The target is a DUF4160 domain-containing protein, or possibly one domain of it.

Target sequence: MPAISMFYGIVIYLYFYDDERHKIPHIHAKYQGEDASVSIANGEILAGDIPLSKLRLVQAWIEIHRDALMADWALAVNGQPPFAIEPLR

The site is a largely helical stretch from Asp67 to Asn78, rich in alanine and other nonpolar residues, with the loop residues Asp19, Gln80 and Phe83 alongside. The 90-residue minibinder meets it with its second and third helices.

Starting design: SHEEIVEEFFRRFKRRARRAIDEILRRDFTEDDLKGLMSKAVKAFDSILKELFEEAERRGVGEEFERAKPDMFVYAFRRHLRKVEERLRQ

In silico complex, binder last:
Amino acid sequence: MPAISMFYGIVIYLYFYDDERHKIPHIHAKYQGEDASVSIANGEILAGDIPLSKLRLVQAWIEIHRDALMADWALAVNGQPPFAIEPLR
Amino acid sequence: SHEEIVEEFFRRFKRRARRAIDEILRRDFTEDDLKGLMSKAVKAFDSILKELFEEAERRGVGEEFERAKPDMFVYAFRRHLRKVEERLRQ
């Protein structure tokens, strides 16, 4: 389970081959034991939950890095290591 | 300079990636084909990068090449997805 970024206590990661549960491109955000699957295209929660203030940070970060996240998702879905992406500042 | 050499490799990657995308998308496809098309793109881009990396190492710019690799992947995937989207709208 490769972590691709961390910021504000949030860990962003991808599962290899994780297109079986949700067919649309998504990431996972983990915060203090809570986990959410979040759509790359529009930032909506697909499953799970994290505090709204942290979700908004994830959504802002997705908007900044959407193209890189699409590339990382494609790599992870095909079993190849995604690259790290700059944290939210 | 090393920067000029790496820029040359980036230009070469862009050209080869664009040709690979065109070949992958040559035949008609539907939404059902999208996963397979993405897998072909990943494999093609990875193969191109491996070949270019070996050359970049021989020319003394392997580390610089590795630092540019994420940008090269982003360029190629963004272009591939845009072309797929355009074709499905047509």
């Amino acid at each position: 389970m490769p972590a691709i970024s961390m910021f504000y206590g949030i860990v962003i990661y991808l599962y290899f081959y994780d297109d079986e549960r949700h067919k649309i491109p998504h990431i996972h955000a983990k915060y203090q034991g809570e986990d959410a699957s979040v759509s790359i295209a529009n930032g909506e929660i697909l499953a799970g939950d994290i505090p709204l203030s942290k979700l908004r940070l994830v959504q802002a970060w997705i908007e900044i890095h959407r193209d890189a996240l699409m590339a990382d998702w494609a790599l992870a879905v095909n079993g190849q290591p995604p690259f790290a992406i700059e944290p939210l500042r | 300079s090393h920067e000029e050499i790496v820029e040359e490799f980036f230009r070469r990657f862009k050209r080869r990636a664009r040709r690979a995308i065109d070949e992958i998308l040559r035949r008609d496809f539907t939404e059902d084909d999208l996963k397979g098309l993405m897998s072909k793109a990943v494999k093609a881009f990875d193969s191109i990068l491996k070949e270019l990396f070996e050359e970049a190492e021989r020319r003394g710019v392997g580390e610089e090449f590795e630092r540019a690799k994420p940008d090269m992947f982003v360029y190629a995937f963004r272009r591939h997805l845009r072309k797929v989207e355009e074709r499905l709208r047509q």

All structures and binding changes here are computed predictions, not measurements. Replacements always refer to the binder, and each is made on the current lead, the best design so far.

Problem: F73G removes a helix 3 ring that rests against the target's Leu75. If the binder carried it, would predicted binding get stronger?

Solution: No, it would weaken sharply, with no reliable bound arrangement predicted. Glycine probably costs both a hydrophobic contact and helix stability.

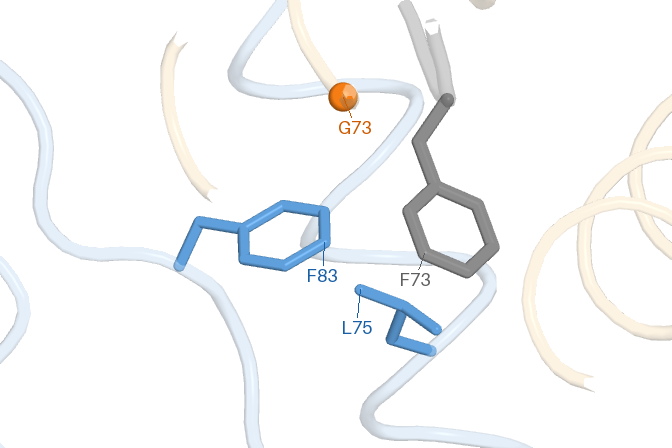
F73G near the target's Leu75 and Phe83, with the old side chain in gray, the new residue in orange and target residues in blue. Dashes in these pictures mark polar contacts in a single prediction; some don't hold up in repeat predictions, and the text doesn't count them.

Problem: The binder's Pro70, in helix 3, lies against the target's Phe83. How would P70Y fare relative to the current lead?

Solution: Likely far worse, and the binder's placement becomes uncertain. Tyrosine's broad, rigid ring may not fit where compact proline does.

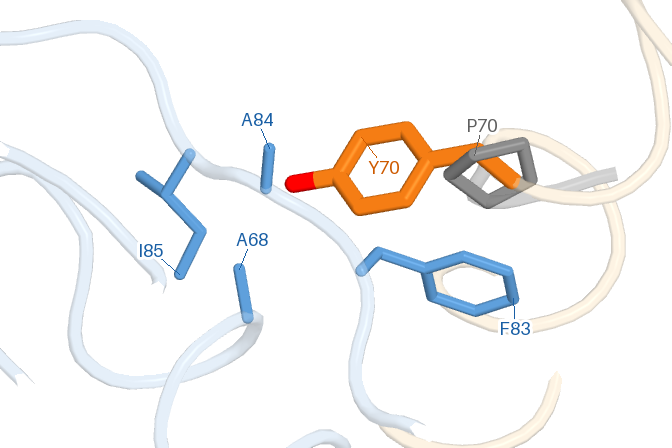
P70Y beside the target's Ala68, Phe83, Ala84 and Ile85.

Problem: Val74, on binder helix 3, touches the target's Asp67, Ala68 and Phe83. Would you expect V74G to loosen the hold?

Solution: Yes, the predicted hold loosens greatly, leaving no convincing complex. Removing the side chain plausibly opens a gap and makes the helix floppier.

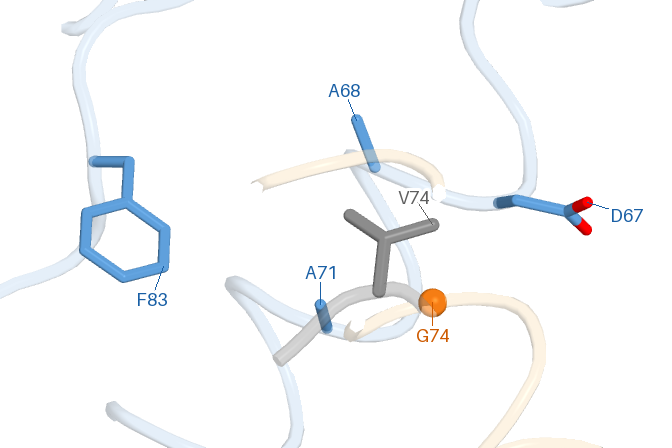
V74G facing the target's Asp67, Ala68, Ala71 and Phe83.

Problem: The binder's Ser39 (helix 2) hydrogen-bonds to the target's Asn78, while its Arg78 (helix 3) forms a salt bridge with the target's Asp67. Is predicted binding lower or higher after S39Y and R78V?

Solution: Much lower, with no dependable docking. Losing either polar pairing could be responsible, as could tyrosine's bulk.

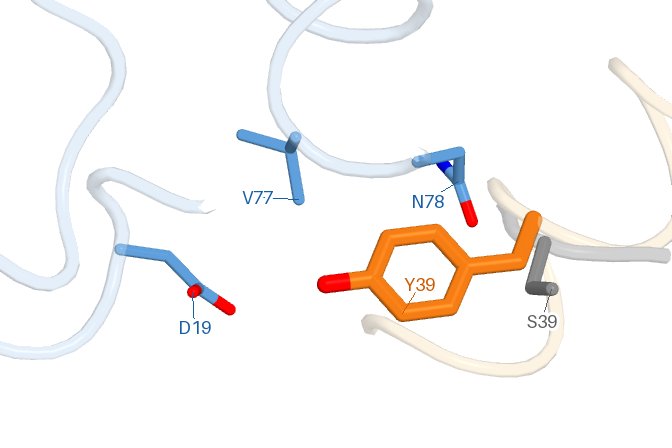
S39Y, laid onto the earlier design's pose, near the target's Asp19, Val77 and Asn78.

Problem: Phe77, on binder helix 3, covers the target's Ala71, Ala74 and Leu75. Does F77M impair binding?

Solution: No, predicted binding improves greatly, and this variant becomes the current lead. Methionine keeps the target's Ala71 and Ala74 but gives up Leu75, while the binder's Phe73 now reaches Ala71 too. A slimmer, flexible side chain probably lets the helices settle together better.

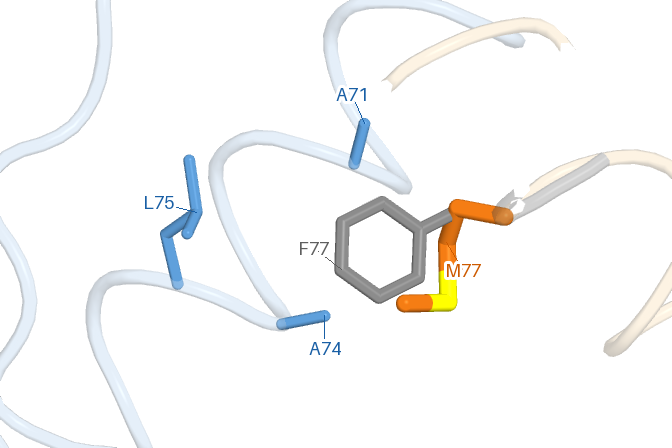
F77M against the target's Ala71, Ala74 and Leu75.

Problem: The binder's Ser39 and Arg78 pair with the target's Asn78 and Asp67, and its Leu81 (helix 3) touches the target's Met70. What's the verdict on S39Y, R78V and L81K?

Solution: Strongly unfavourable, with much weaker predicted binding and no trustworthy placement. The first two replacements have already fared badly together, so lysine's own effect is unknown.

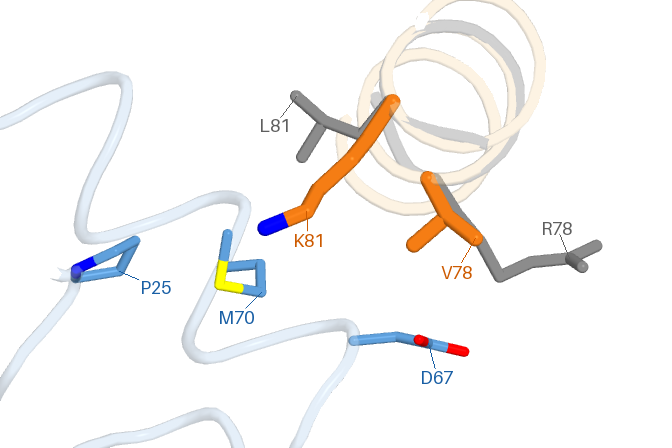
L81K and R78V, laid onto the earlier design's pose, near the target's Pro25, Asp67 and Met70.

Problem: Phe9, in binder helix 1, makes no steady target contact. If the binder carried F9L, would binding get stronger?

Solution: No, it is predicted to weaken greatly, and the complex becomes uncertain. Contacts don't explain this, though the ring may support the binder's fold.

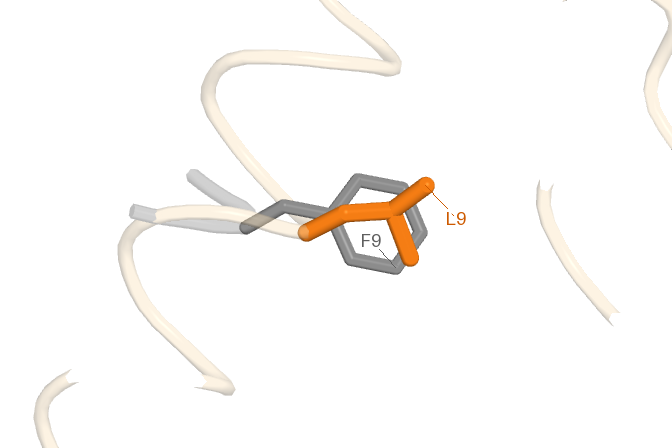
F9L, with no target residue close enough to draw.

Problem: Neither Lys69 nor Arg87, in binder helix 3, consistently touches the target. Were the binder to carry K69Q and R87Y, how would it fare?

Solution: Likely far worse than the current lead, with no reliable docking. Contacts offer no explanation, although both replacements remove positive charge.

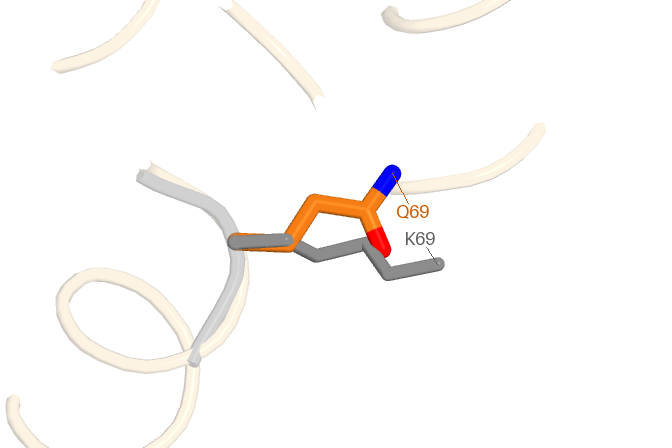
K69Q, with no target residue near enough to show.

Problem: The binder's Arg18 (helix 1) and Phe53 (helix 2) lack steady target contacts, while its Leu81 meets the target's Met70. Would you expect R18N, F53A and L81F to loosen the hold?

Solution: No, the predicted hold tightens, and all three carry forward. Phe81 still meets Met70, while Asn18 and Ala53 stay off the interface. The binder's Met38 gains the target's Val77, and its Met77 loses the target's Ala74. An aromatic ring may suit methionine's sulfur-bearing chain, but the credit cannot be divided.

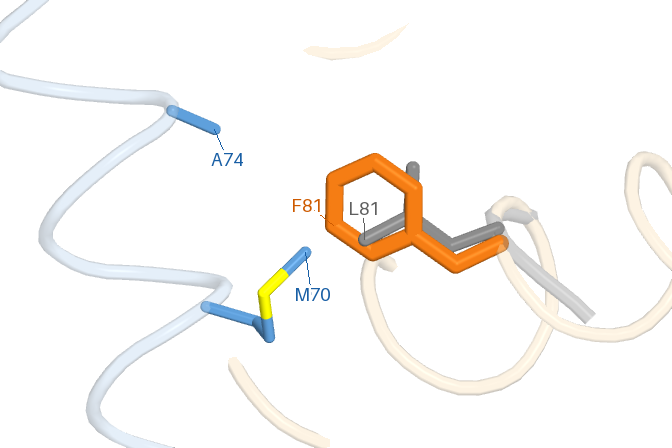
L81F beside the target's Met70 and Ala74.

Problem: The binder's Lys35 (helix 2) forms a salt bridge with the target's Asp19, and its Val74 touches the target's Asp67 and Ala68. Is predicted binding lower or higher after K35D and V74R?

Solution: Neither; it is essentially the same, so the current lead stays. The bridge disappears, while Arg74 touches the target's Ala68 and hydrogen-bonds to its Ala84 backbone. The binder's Met77 regains the target's Ala74, and its Met38 loses the target's Trp73. The bridge may be dispensable, or its loss offset.

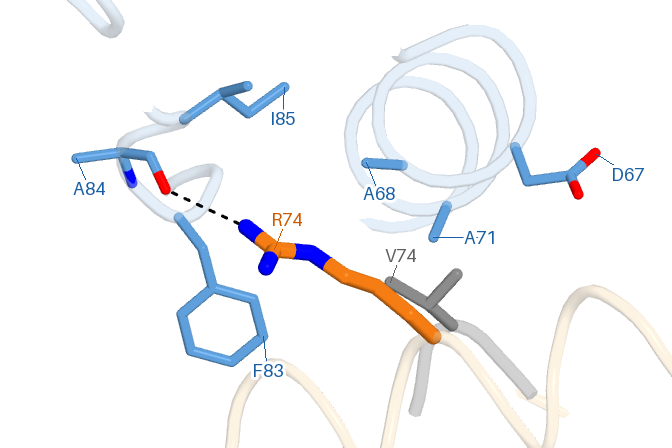
V74R among the target's Asp67, Ala68, Phe83 and Ala84.

Problem: The binder's Phe81 leans on the target's Met70. Does F81I impair binding?

Solution: Yes, predicted binding is impaired. Isoleucine still reaches Met70, and the binder's Met77 regains the target's Ala74, but its Met38 loses the target's Trp73 and Val77. The ring may help seat that neighbouring patch.

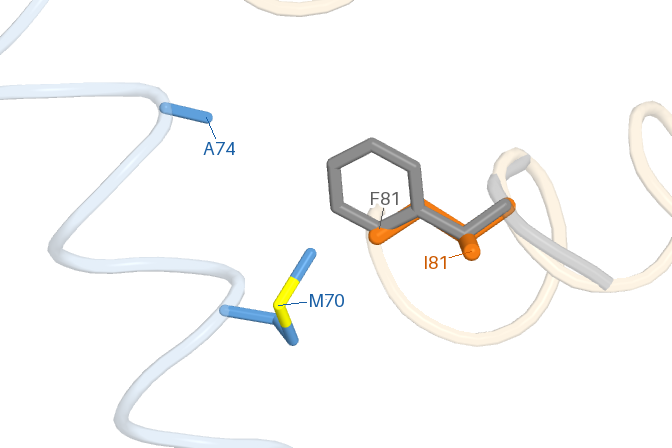
F81I next to the target's Met70 and Ala74.

Problem: The binder's Pro70 meets the target's Phe83, its Phe73 the target's Ala71 and Leu75, and its Phe81 the target's Met70. What's the verdict on P70K, F73S and F81W?

Solution: Very unfavourable for predicted binding, with no credible complex. Losing the Phe73 ring is a plausible cause, given F73G, but the other replacements may contribute.

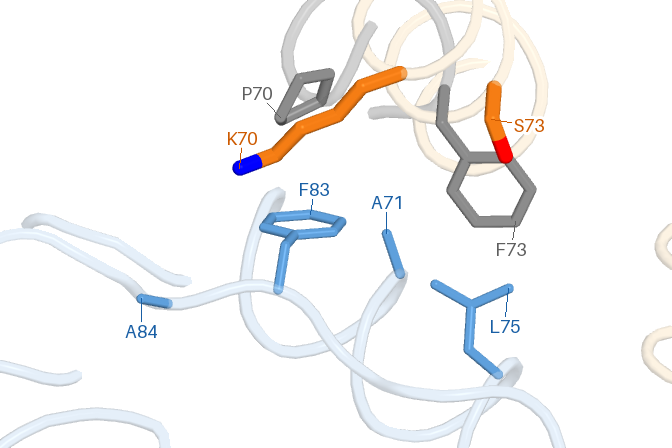
F73S and P70K near the target's Ala71, Leu75, Phe83 and Ala84.

Problem: His2, in binder helix 1, has no lasting target contact. Would H2K make binding stronger?

Solution: No, predicted binding stays about the same, and the replacement is not kept. The binder's Met77 regains the target's Ala74, but Lys2 stays off the interface, which probably explains the indifference.

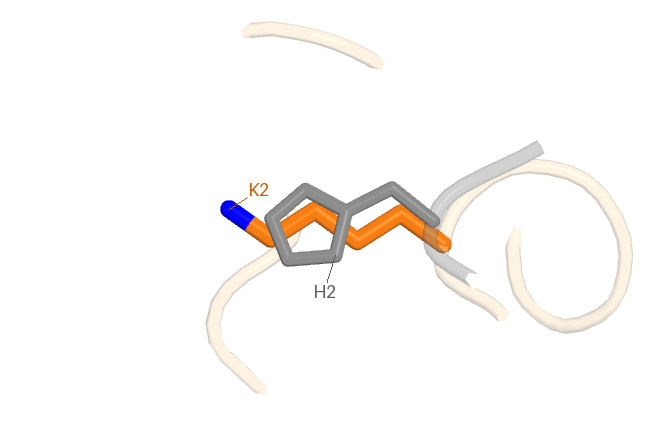
H2K, with no target residue within drawing range.

Problem: The binder's Pro70, Met77 and Phe81 touch the target's Phe83, Ala71 and Met70, respectively. How would a variant with P70R, M77A and F81Y fare?

Solution: Likely worse than the current lead, although those contacts persist. Arg70 adds a hydrogen bond to the target's Ala84 backbone and a salt bridge to its Glu86, and Tyr81 hydrogen-bonds to its Met70 backbone. The binder's Val74 gains the target's Ala71, while its Met38 loses the target's Trp73. The new polar bonds may not repay the nonpolar bulk lost with Met77.

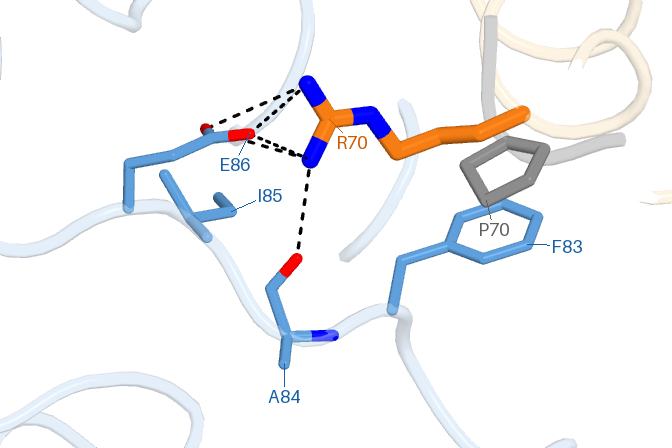
P70R beside the target's Phe83, Ala84, Ile85 and Glu86.

Problem: The binder's Val74 sits against the target's Asp67 and Ala68. Would you expect V74R alone to loosen the hold?

Solution: No, the predicted hold is about unchanged, and valine stays. Arginine keeps the target's Ala68 and trades Asp67 for a hydrogen bond to the Ala84 backbone, perhaps an even exchange. The binder's Met77 again picks up the target's Ala74.

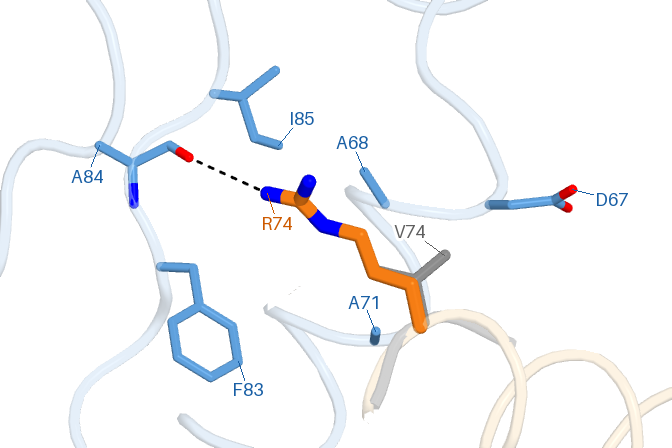
V74R near the target's Asp67, Ala68, Ala71 and Ala84.

Problem: The binder's Asp46 (helix 2) only grazes the target's Gln80, while its Val74 meets the target's Asp67 and Ala68. Is predicted binding lower or higher after D46L and V74T?

Solution: Higher, and both are kept. Leu46 nestles against the target's Leu75 and Gln80, while Thr74 preserves valine's contacts. The binder's Lys69 gains the target's Phe83, and its Met77 regains the target's Ala74. Leucine plausibly extends the hydrophobic interface, though neither replacement is tested alone.

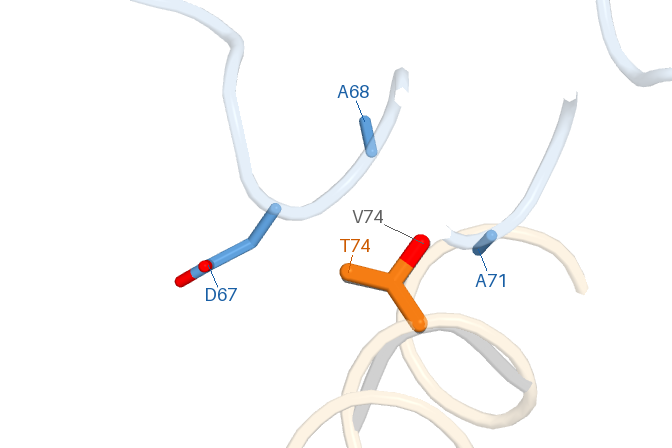
V74T facing the target's Asp67, Ala68 and Ala71.

This last variant is the best overall. It carries R18N, D46L, F53A, V74T, F77M and L81F, and is predicted to bind far better than the start, with a confidently modelled interface.

Final design: SHEEIVEEFFRRFKRRANRAIDEILRRDFTEDDLKGLMSKAVKAFLSILKELAEEAERRGVGEEFERAKPDMFTYAMRRHFRKVEERLRQ

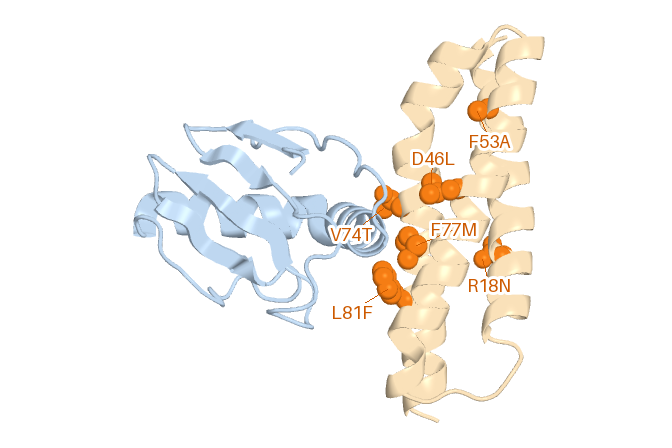
The final complex, with the target pale blue, the binder pale orange and side chains that differ from the start as orange spheres.

The predictions favor a mostly nonpolar binder face. On helix 3, that means an aromatic ring at 73 over the target's Leu75, flexible methionine at 77 against its Ala71 and Ala74, phenylalanine at 81 by its Met70, and compact proline at 70 beside its Phe83. Binder position 74 accepts valine, threonine or arginine. On helix 2, Met38, Val42 and Leu46 extend the nonpolar face. The binder's Ser39 and Arg78, tested only together, are best left paired with the target's Asn78 and Asp67.

The predictions disfavor glycine at binder positions 73 and 74, tyrosine at 70 and isoleucine at 81. They also caution against trading nonpolar bulk for extra polar bonds, or assuming that residues off the interface, such as the binder's Phe9, are free to change.